Biochemist: The site on this bacterial bleomycin resistance protein mixes aromatic rings with histidines and acidic groups. How can a minibinder cover those greasy surfaces without stranding the polar groups among them?

The target is: MIVHQTCPVLRIEDAREALNFWCETAGFAKDWEHRFEPGFPLYVQVSRGGLVLHLSQHQGDAPPGGLVFVRLEGLAAFCTELQQAGLAVAIRDQDWGQEMELRDPFGNRIRFCETPPAG

The 71-residue starting binder is: SPLTPAEEARARRRLRRQIMAELRRKLREALRDGASEAEIARIRRLIDSIIFFGPLFSAYALQFILDYLNQ

Here is the predicted structure of the unmutated complex.
Amino acid sequence: MIVHQTCPVLRIEDAREALNFWCETAGFAKDWEHRFEPGFPLYVQVSRGGLVLHLSQHQGDAPPGGLVFVRLEGLAAFCTELQQAGLAVAIRDQDWGQEMELRDPFGNRIRFCETPPAG
Amino acid sequence: SPLTPAEEARARRRLRRQIMAELRRKLREALRDGASEAEIARIRRLIDSIIFFGPLFSAYALQFILDYLNQ
């Protein structure tokens, strides 16, 4: 099996609020967007550091309140950046590593986790 | 009741075919009736959207599009 791309799909409501949160505040790049016509539900791909997400206003694409677990490196710098952008995020120390939960305005969550290198 | 995966796949296939048939009908009529370049380009863009983005949509999203096209 060869996987070319993995794109979790998250349910959003207000398109402007979604793009402001994910792109302006959280620093994700908007890779492309699609509406069938002006005023139609938005479907958009956003990405940062190898994390690729699809955000959809369409009913039936994704249920509200999705959760994605992400292993990464560089969590402290990322957390600082998000705090400077005004987000109420914090790193929590656990026996298995550091974690930070990012919540968007629509109840979607990304749980970021950085585990120390095996040693 | 939520659709089973097989029911979802069949519904998506049927709806995509119906949407494409309706869009192609609209294009033929627009060309025959001498519609503006902007209207012809719009219909062609909608056809391209279904070709390229259609795989991303659920049966709900495709049904919403079909309802829009049928008035």

Structural biologist: The target presents Trp32, His34, Tyr43 and His54 on strands, with Phe36, Glu37, Phe40, Pro41 and His58 through Asp61 on loops. The binder meets them with its second and third helices and the connecting loop. Nothing here is assayed; every structure and binding effect is a model's prediction.

Biochemist: Each mutant is compared with the template, the best binder so far. What do L46Q and L56F in helix 2 do?

Structural biologist: The pair is predicted to be neutral, so the template stays. Gln46 keeps leucine's contacts with the target's Phe36 and Glu37 and hydrogen-bonds to the latter. Phe56 adds target His54 to leucine's partners, Trp32 and Tyr43. These extra contacts bring no clear gain.

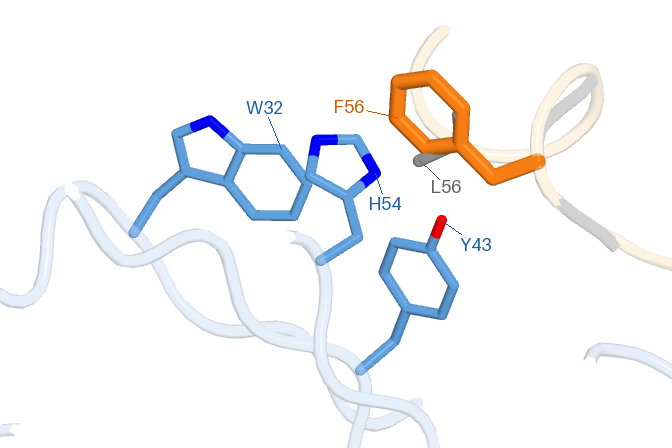
L56F near the target's Trp32, Tyr43 and His54, with the old side chain gray, the new one orange and target residues blue. Throughout, dashed lines are the polar contacts of just the one model drawn; the description keeps to bonds found in a majority of the models.

Biochemist: What about A61M in helix 3?

Structural biologist: It is predicted to be beneficial and becomes the template. Alanine touches only the target's His58, while methionine also reaches Pro41. Its long, flexible side chain probably covers nonpolar surface that a methyl cannot, outweighing a lost contact between binder Leu69 and target Phe36.

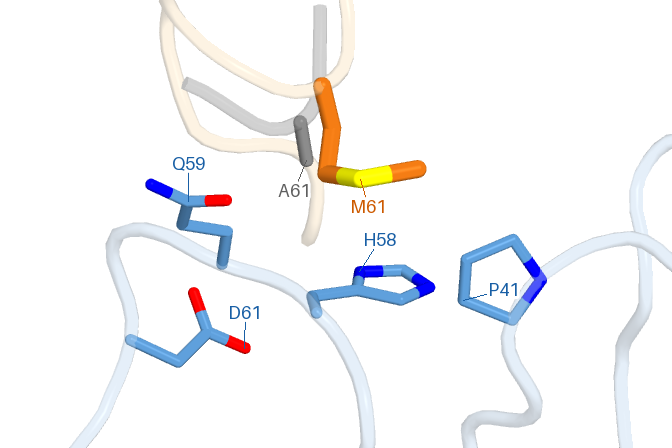
A61M beside the target's Pro41, His58, Gln59 and Asp61.

Biochemist: And F57Y in the loop, with Y60Q in helix 3?

Structural biologist: This mutant comes out ahead in the prediction, and both substitutions carry forward. Tyr57 retains phenylalanine's packing against the target's His34 and His58 and adds a hydrogen bond to His34. Gln60 lies against target Gln59, as tyrosine does, but also hydrogen-bonds to the Gly60 backbone. Either new bond could explain the gain.

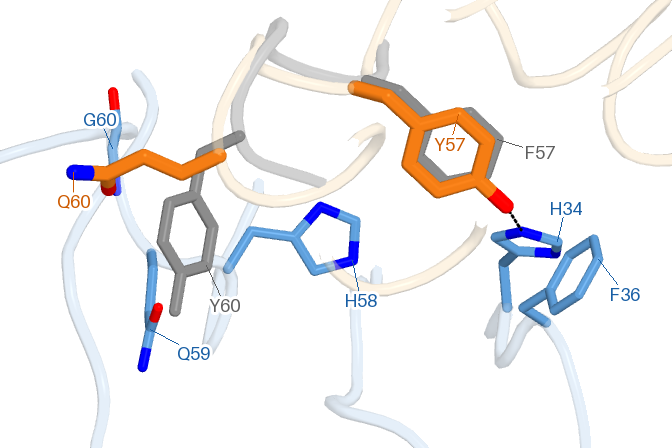
F57Y and Y60Q with the target's His34, Phe36, His58, Gln59 and Gly60.

Biochemist: What happens with the reversion M61A?

Structural biologist: It is predicted to be strongly deleterious. In this template, Met61 spans the target's Phe40, Pro41 and His58; alanine keeps only His58. Binder Leu69 regains target Phe36, but apparently cannot replace that coverage.

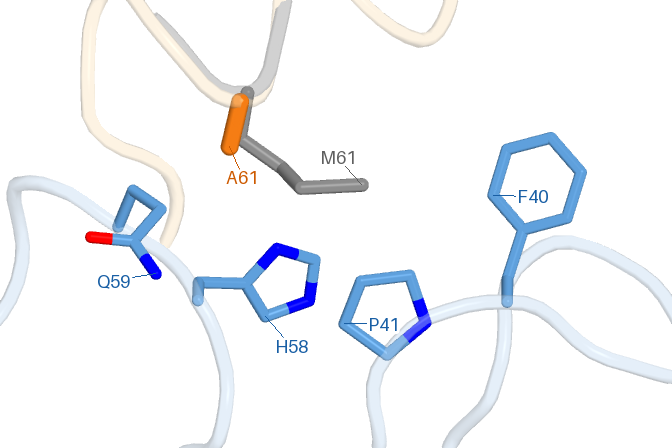
M61A near the target's Phe40, Pro41, His58 and Gln59.

Biochemist: How do R42L and F53L fare in helix 2?

Structural biologist: They come out far behind in the prediction. Arg42 forms a salt bridge with the target's Glu37, which uncharged leucine only grazes. At binder position 53, phenylalanine covers target Trp32 and His34, whereas leucine holds just His34. Either loss could be responsible.

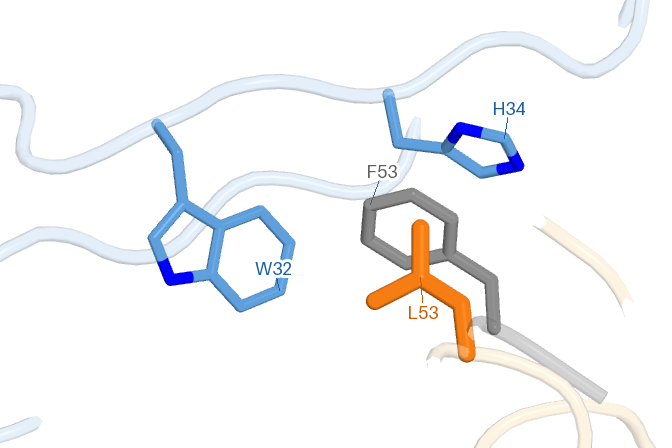
F53L beside the target's Trp32 and His34.

Biochemist: Suppose I50L in helix 2 is paired with M61E?

Structural biologist: That is predicted to be severely deleterious, and the binder has no reliable placement. In the template, Ile50 rests on the target's Phe36 and Met61 on Phe40, Pro41 and His58. A carboxylate may be costly to bury on that patch, though leucine's different branching could also hurt.

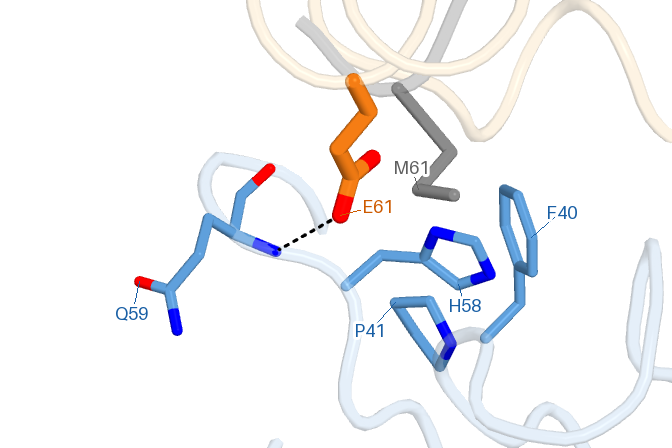
M61E with the target's Phe40, Pro41, His58 and Gln59.

Biochemist: And F53R with Y68I in helix 3?

Structural biologist: This mutant falls far behind in the prediction, again without a trustworthy binding arrangement. It removes the ring covering the target's Trp32 and His34, along with the tyrosine that contacts Phe36, Glu37 and Phe40 and hydrogen-bonds to Glu37. Losing both aromatics plausibly undermines the interface, but their shares cannot be separated.

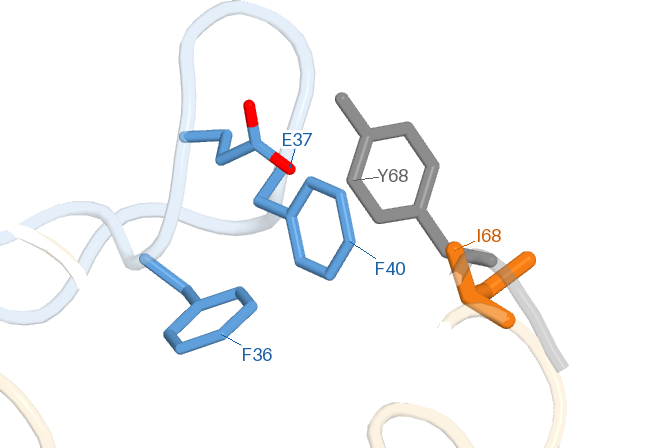
Y68I near the target's Phe36, Glu37 and Phe40.

Biochemist: What if F53L accompanies M61Y?

Structural biologist: The combination is predicted to be neutral and is not retained. Leu53 again loses the target's Trp32. Tyr61 keeps Pro41 and His58 but exchanges Phe40 for Gln59. Binder Gln60 also gains packing against target Gly60, while binder Tyr68 leaves Phe36. Leu53 is tolerable here, which points toward the lost salt bridge in the R42L mutant, unless Tyr61 is compensating.

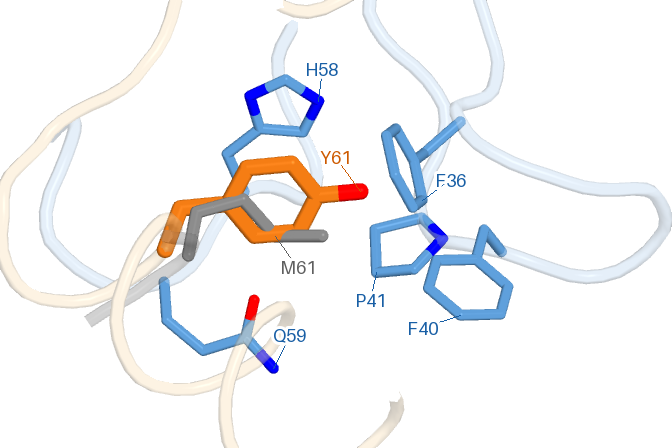
M61Y among the target's Phe36, Phe40, Pro41, His58 and Gln59.

Biochemist: What does F53G do alone?

Structural biologist: It is predicted to be deleterious. Glycine gives up the target's Trp32 and scarcely reaches His34. Binder Phe52 takes over both contacts, and Ser49 hydrogen-bonds to the target's Phe36 backbone. That rearrangement may cushion the loss, though glycine also tends to loosen helices.

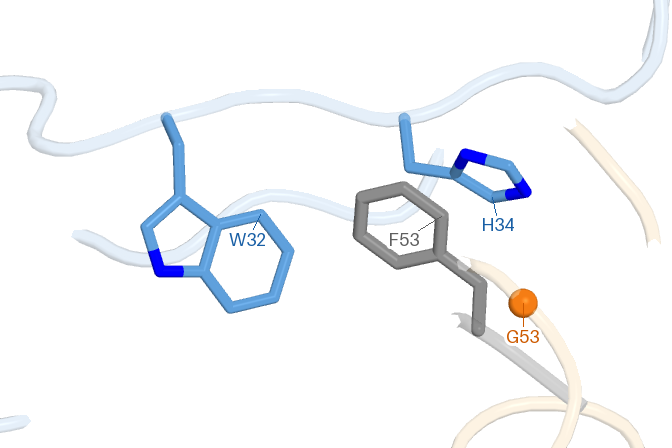
F53G beside the target's Trp32 and His34.

Biochemist: How about L46Q together with M61A?

Structural biologist: The prediction puts it far behind. Gln46 again hydrogen-bonds to the target's Glu37, while binder Tyr68 loses its own bond there, among other shifts. Ala61 abandons target Phe40 and Pro41. Since M61A alone suffers similarly, the missing methionine is the likely cause.

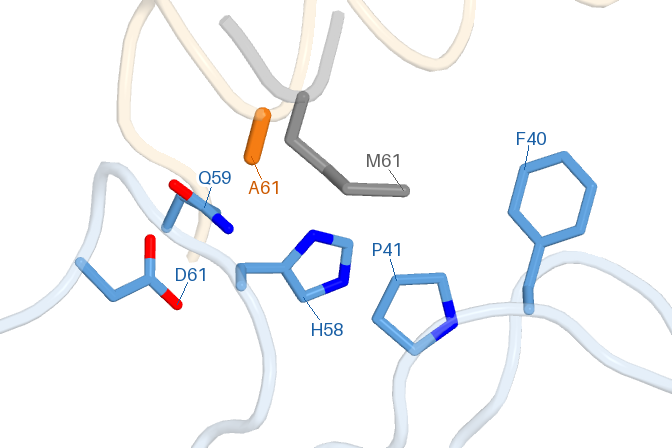
M61A with the target's Phe40, Pro41, His58, Gln59 and Asp61.

Biochemist: And I50L with Y68A?

Structural biologist: This pair is predicted to be deleterious. Leu50 lacks isoleucine's steady contact with the target's Phe36. Ala68 merely brushes Phe40, forfeiting tyrosine's packing on Phe36 and its hydrogen bond to Glu37. Both substitutions uncover the same target loop, so either may contribute.

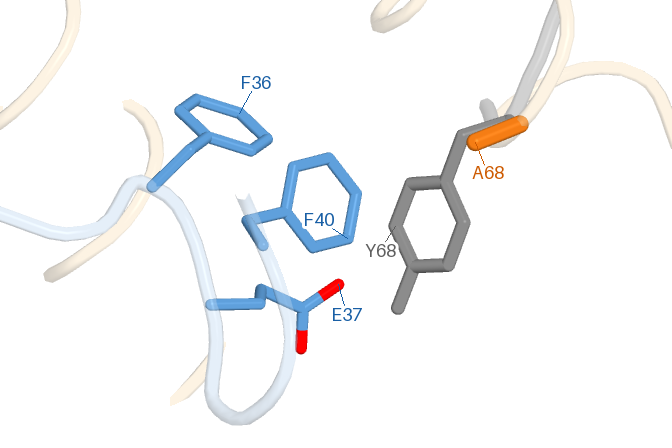
Y68A near the target's Phe36, Glu37 and Phe40.

Biochemist: What is the effect of F53P?

Structural biologist: It is predicted to be strongly deleterious. Proline holds neither of phenylalanine's target partners, Trp32 and His34. Binder Pro55 moves onto target His34, Tyr43 and His58, while binder Leu56 loses Tyr43 and Ser58 loses Gln59 and Gly60. With no backbone NH, proline probably distorts the end of helix 2 and displaces the loop.

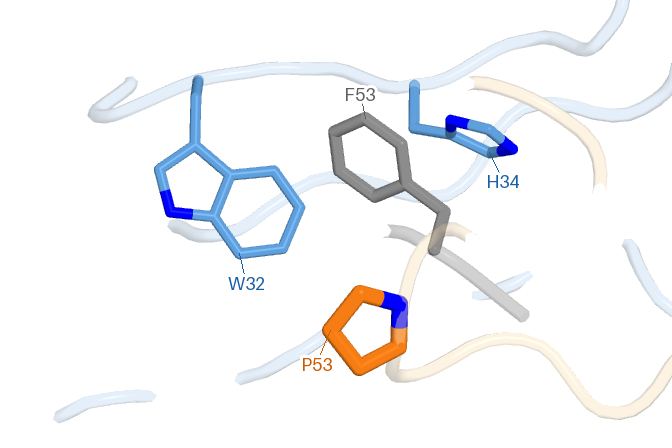
F53P beside the target's Trp32 and His34.

Biochemist: And I65E in helix 3?

Structural biologist: It comes out far behind in the prediction, with no dependable docked position. Ile65 packs against the target's Phe36, so glutamate would put a charge against a hydrophobic ring, probably at a heavy cost in lost hydration.

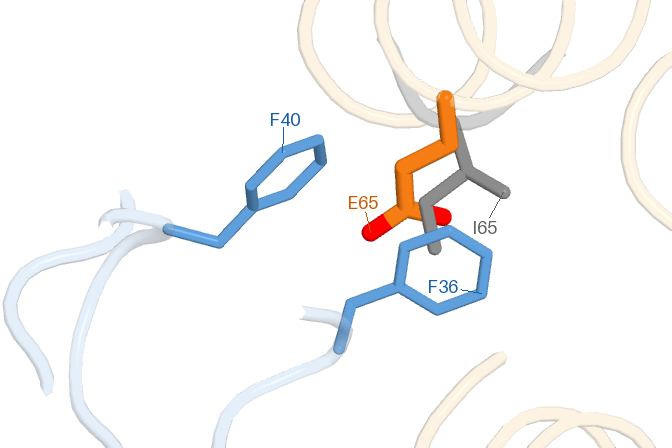
I65E near the target's Phe36 and Phe40.

Biochemist: What about L46M with L56F?

Structural biologist: This mutant is predicted to be beneficial and becomes the template. Met46 preserves leucine's contacts with the target's Phe36 and Glu37. Leu56 touches only target Tyr43 by this stage, whereas Phe56 reaches Trp32, Tyr43 and His54, and its backbone hydrogen-bonds to His58. Binder Gln60 also packs against target Gly60. The ring seems to suit this aromatic cluster, but L56F with L46Q is neutral on the starting binder, so methionine or the intervening substitutions may matter.

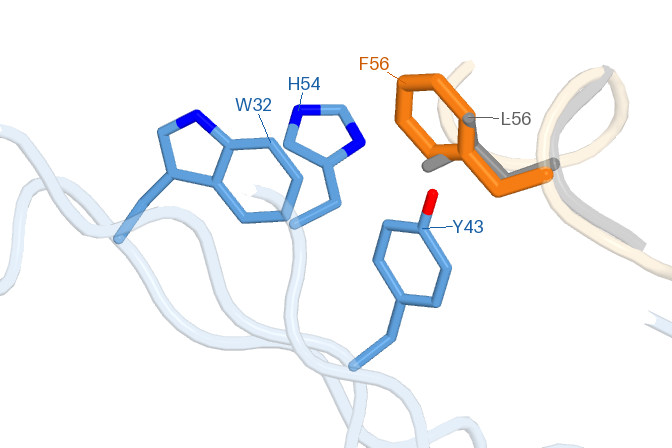
L56F among the target's Trp32, Tyr43 and His54.

Biochemist: How does Y68N fare?

Structural biologist: It comes out behind in the prediction. Asparagine keeps the target's Phe40 but loses Phe36 and Glu37, hydrogen bond included, although binder Tyr57 gains packing on target His34. Polarity alone seems insufficient without tyrosine's reach and broad face.

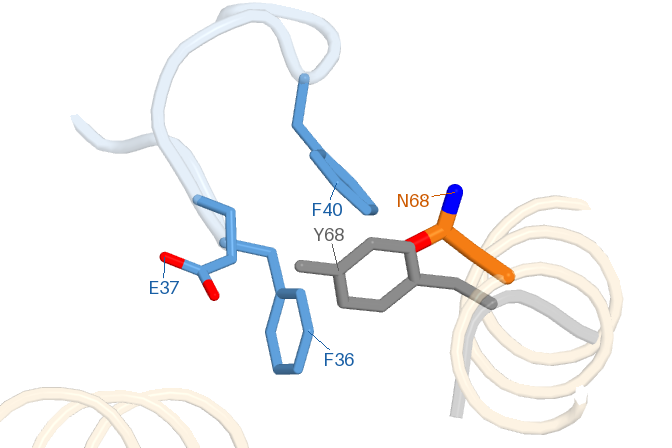
Y68N beside the target's Phe36, Glu37 and Phe40.

Biochemist: And D48E in helix 2?

Structural biologist: It is predicted to be neutral, leaving the template unchanged. Neither acid makes a lasting target contact, and the charge is conserved. Binder Tyr57 gains packing on target His34, without evident benefit.

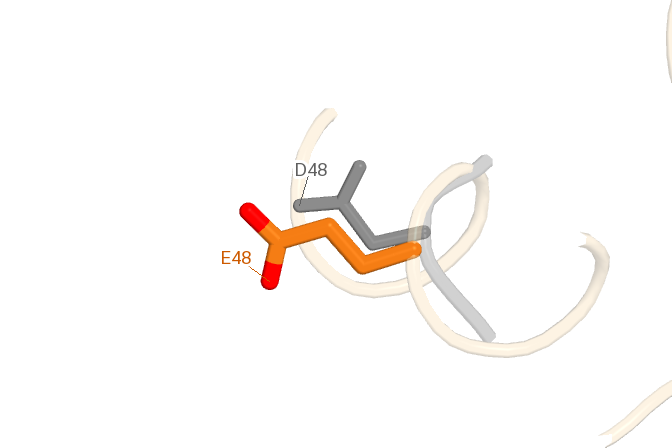
D48E, with no target residue close enough to be drawn.

Biochemist: Which design is best overall?

Structural biologist: The one carrying L46M, L56F, F57Y, Y60Q and A61M comes out far ahead of the start in the prediction, with a confidently modelled interface.

Its sequence is: SPLTPAEEARARRRLRRQIMAELRRKLREALRDGASEAEIARIRRMIDSIIFFGPFYSAQMLQFILDYLNQ

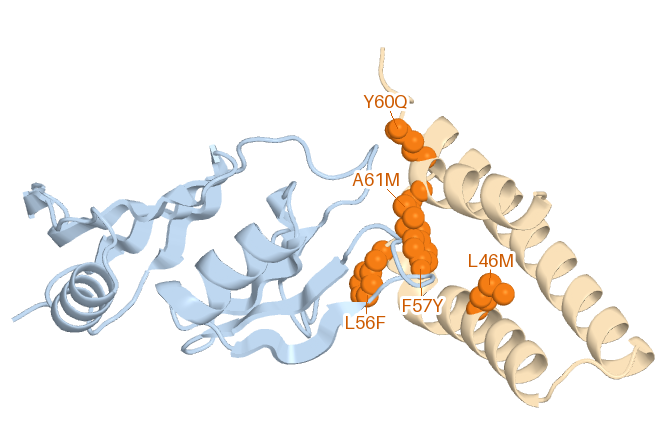
The final complex, with the target pale blue, the binder pale orange and side chains that differ from the start as orange spheres.

Biochemist: So what does this target want from a binder?

Structural biologist: The predictions favor broad nonpolar coverage with well-placed polar groups. Binder position 61 needs bulk, such as methionine, across the target's Phe40, Pro41 and His58. Binder Ile65 and Tyr68 cover target Phe36, with tyrosine also bonding to Glu37, and Phe53 covers Trp32 and His34.

Support comes only from paired substitutions for binder Arg42 opposite target Glu37, Met46 and Ile50 on Phe36, Phe56 in the Trp32 cluster, and Tyr57 and Gln60 bonding to His34 and the Gly60 backbone.

In the binder, the predictions argue against alanine at 61, glycine or proline at 53, a short side chain at 68, and an acid at 65 or, less certainly, at 61.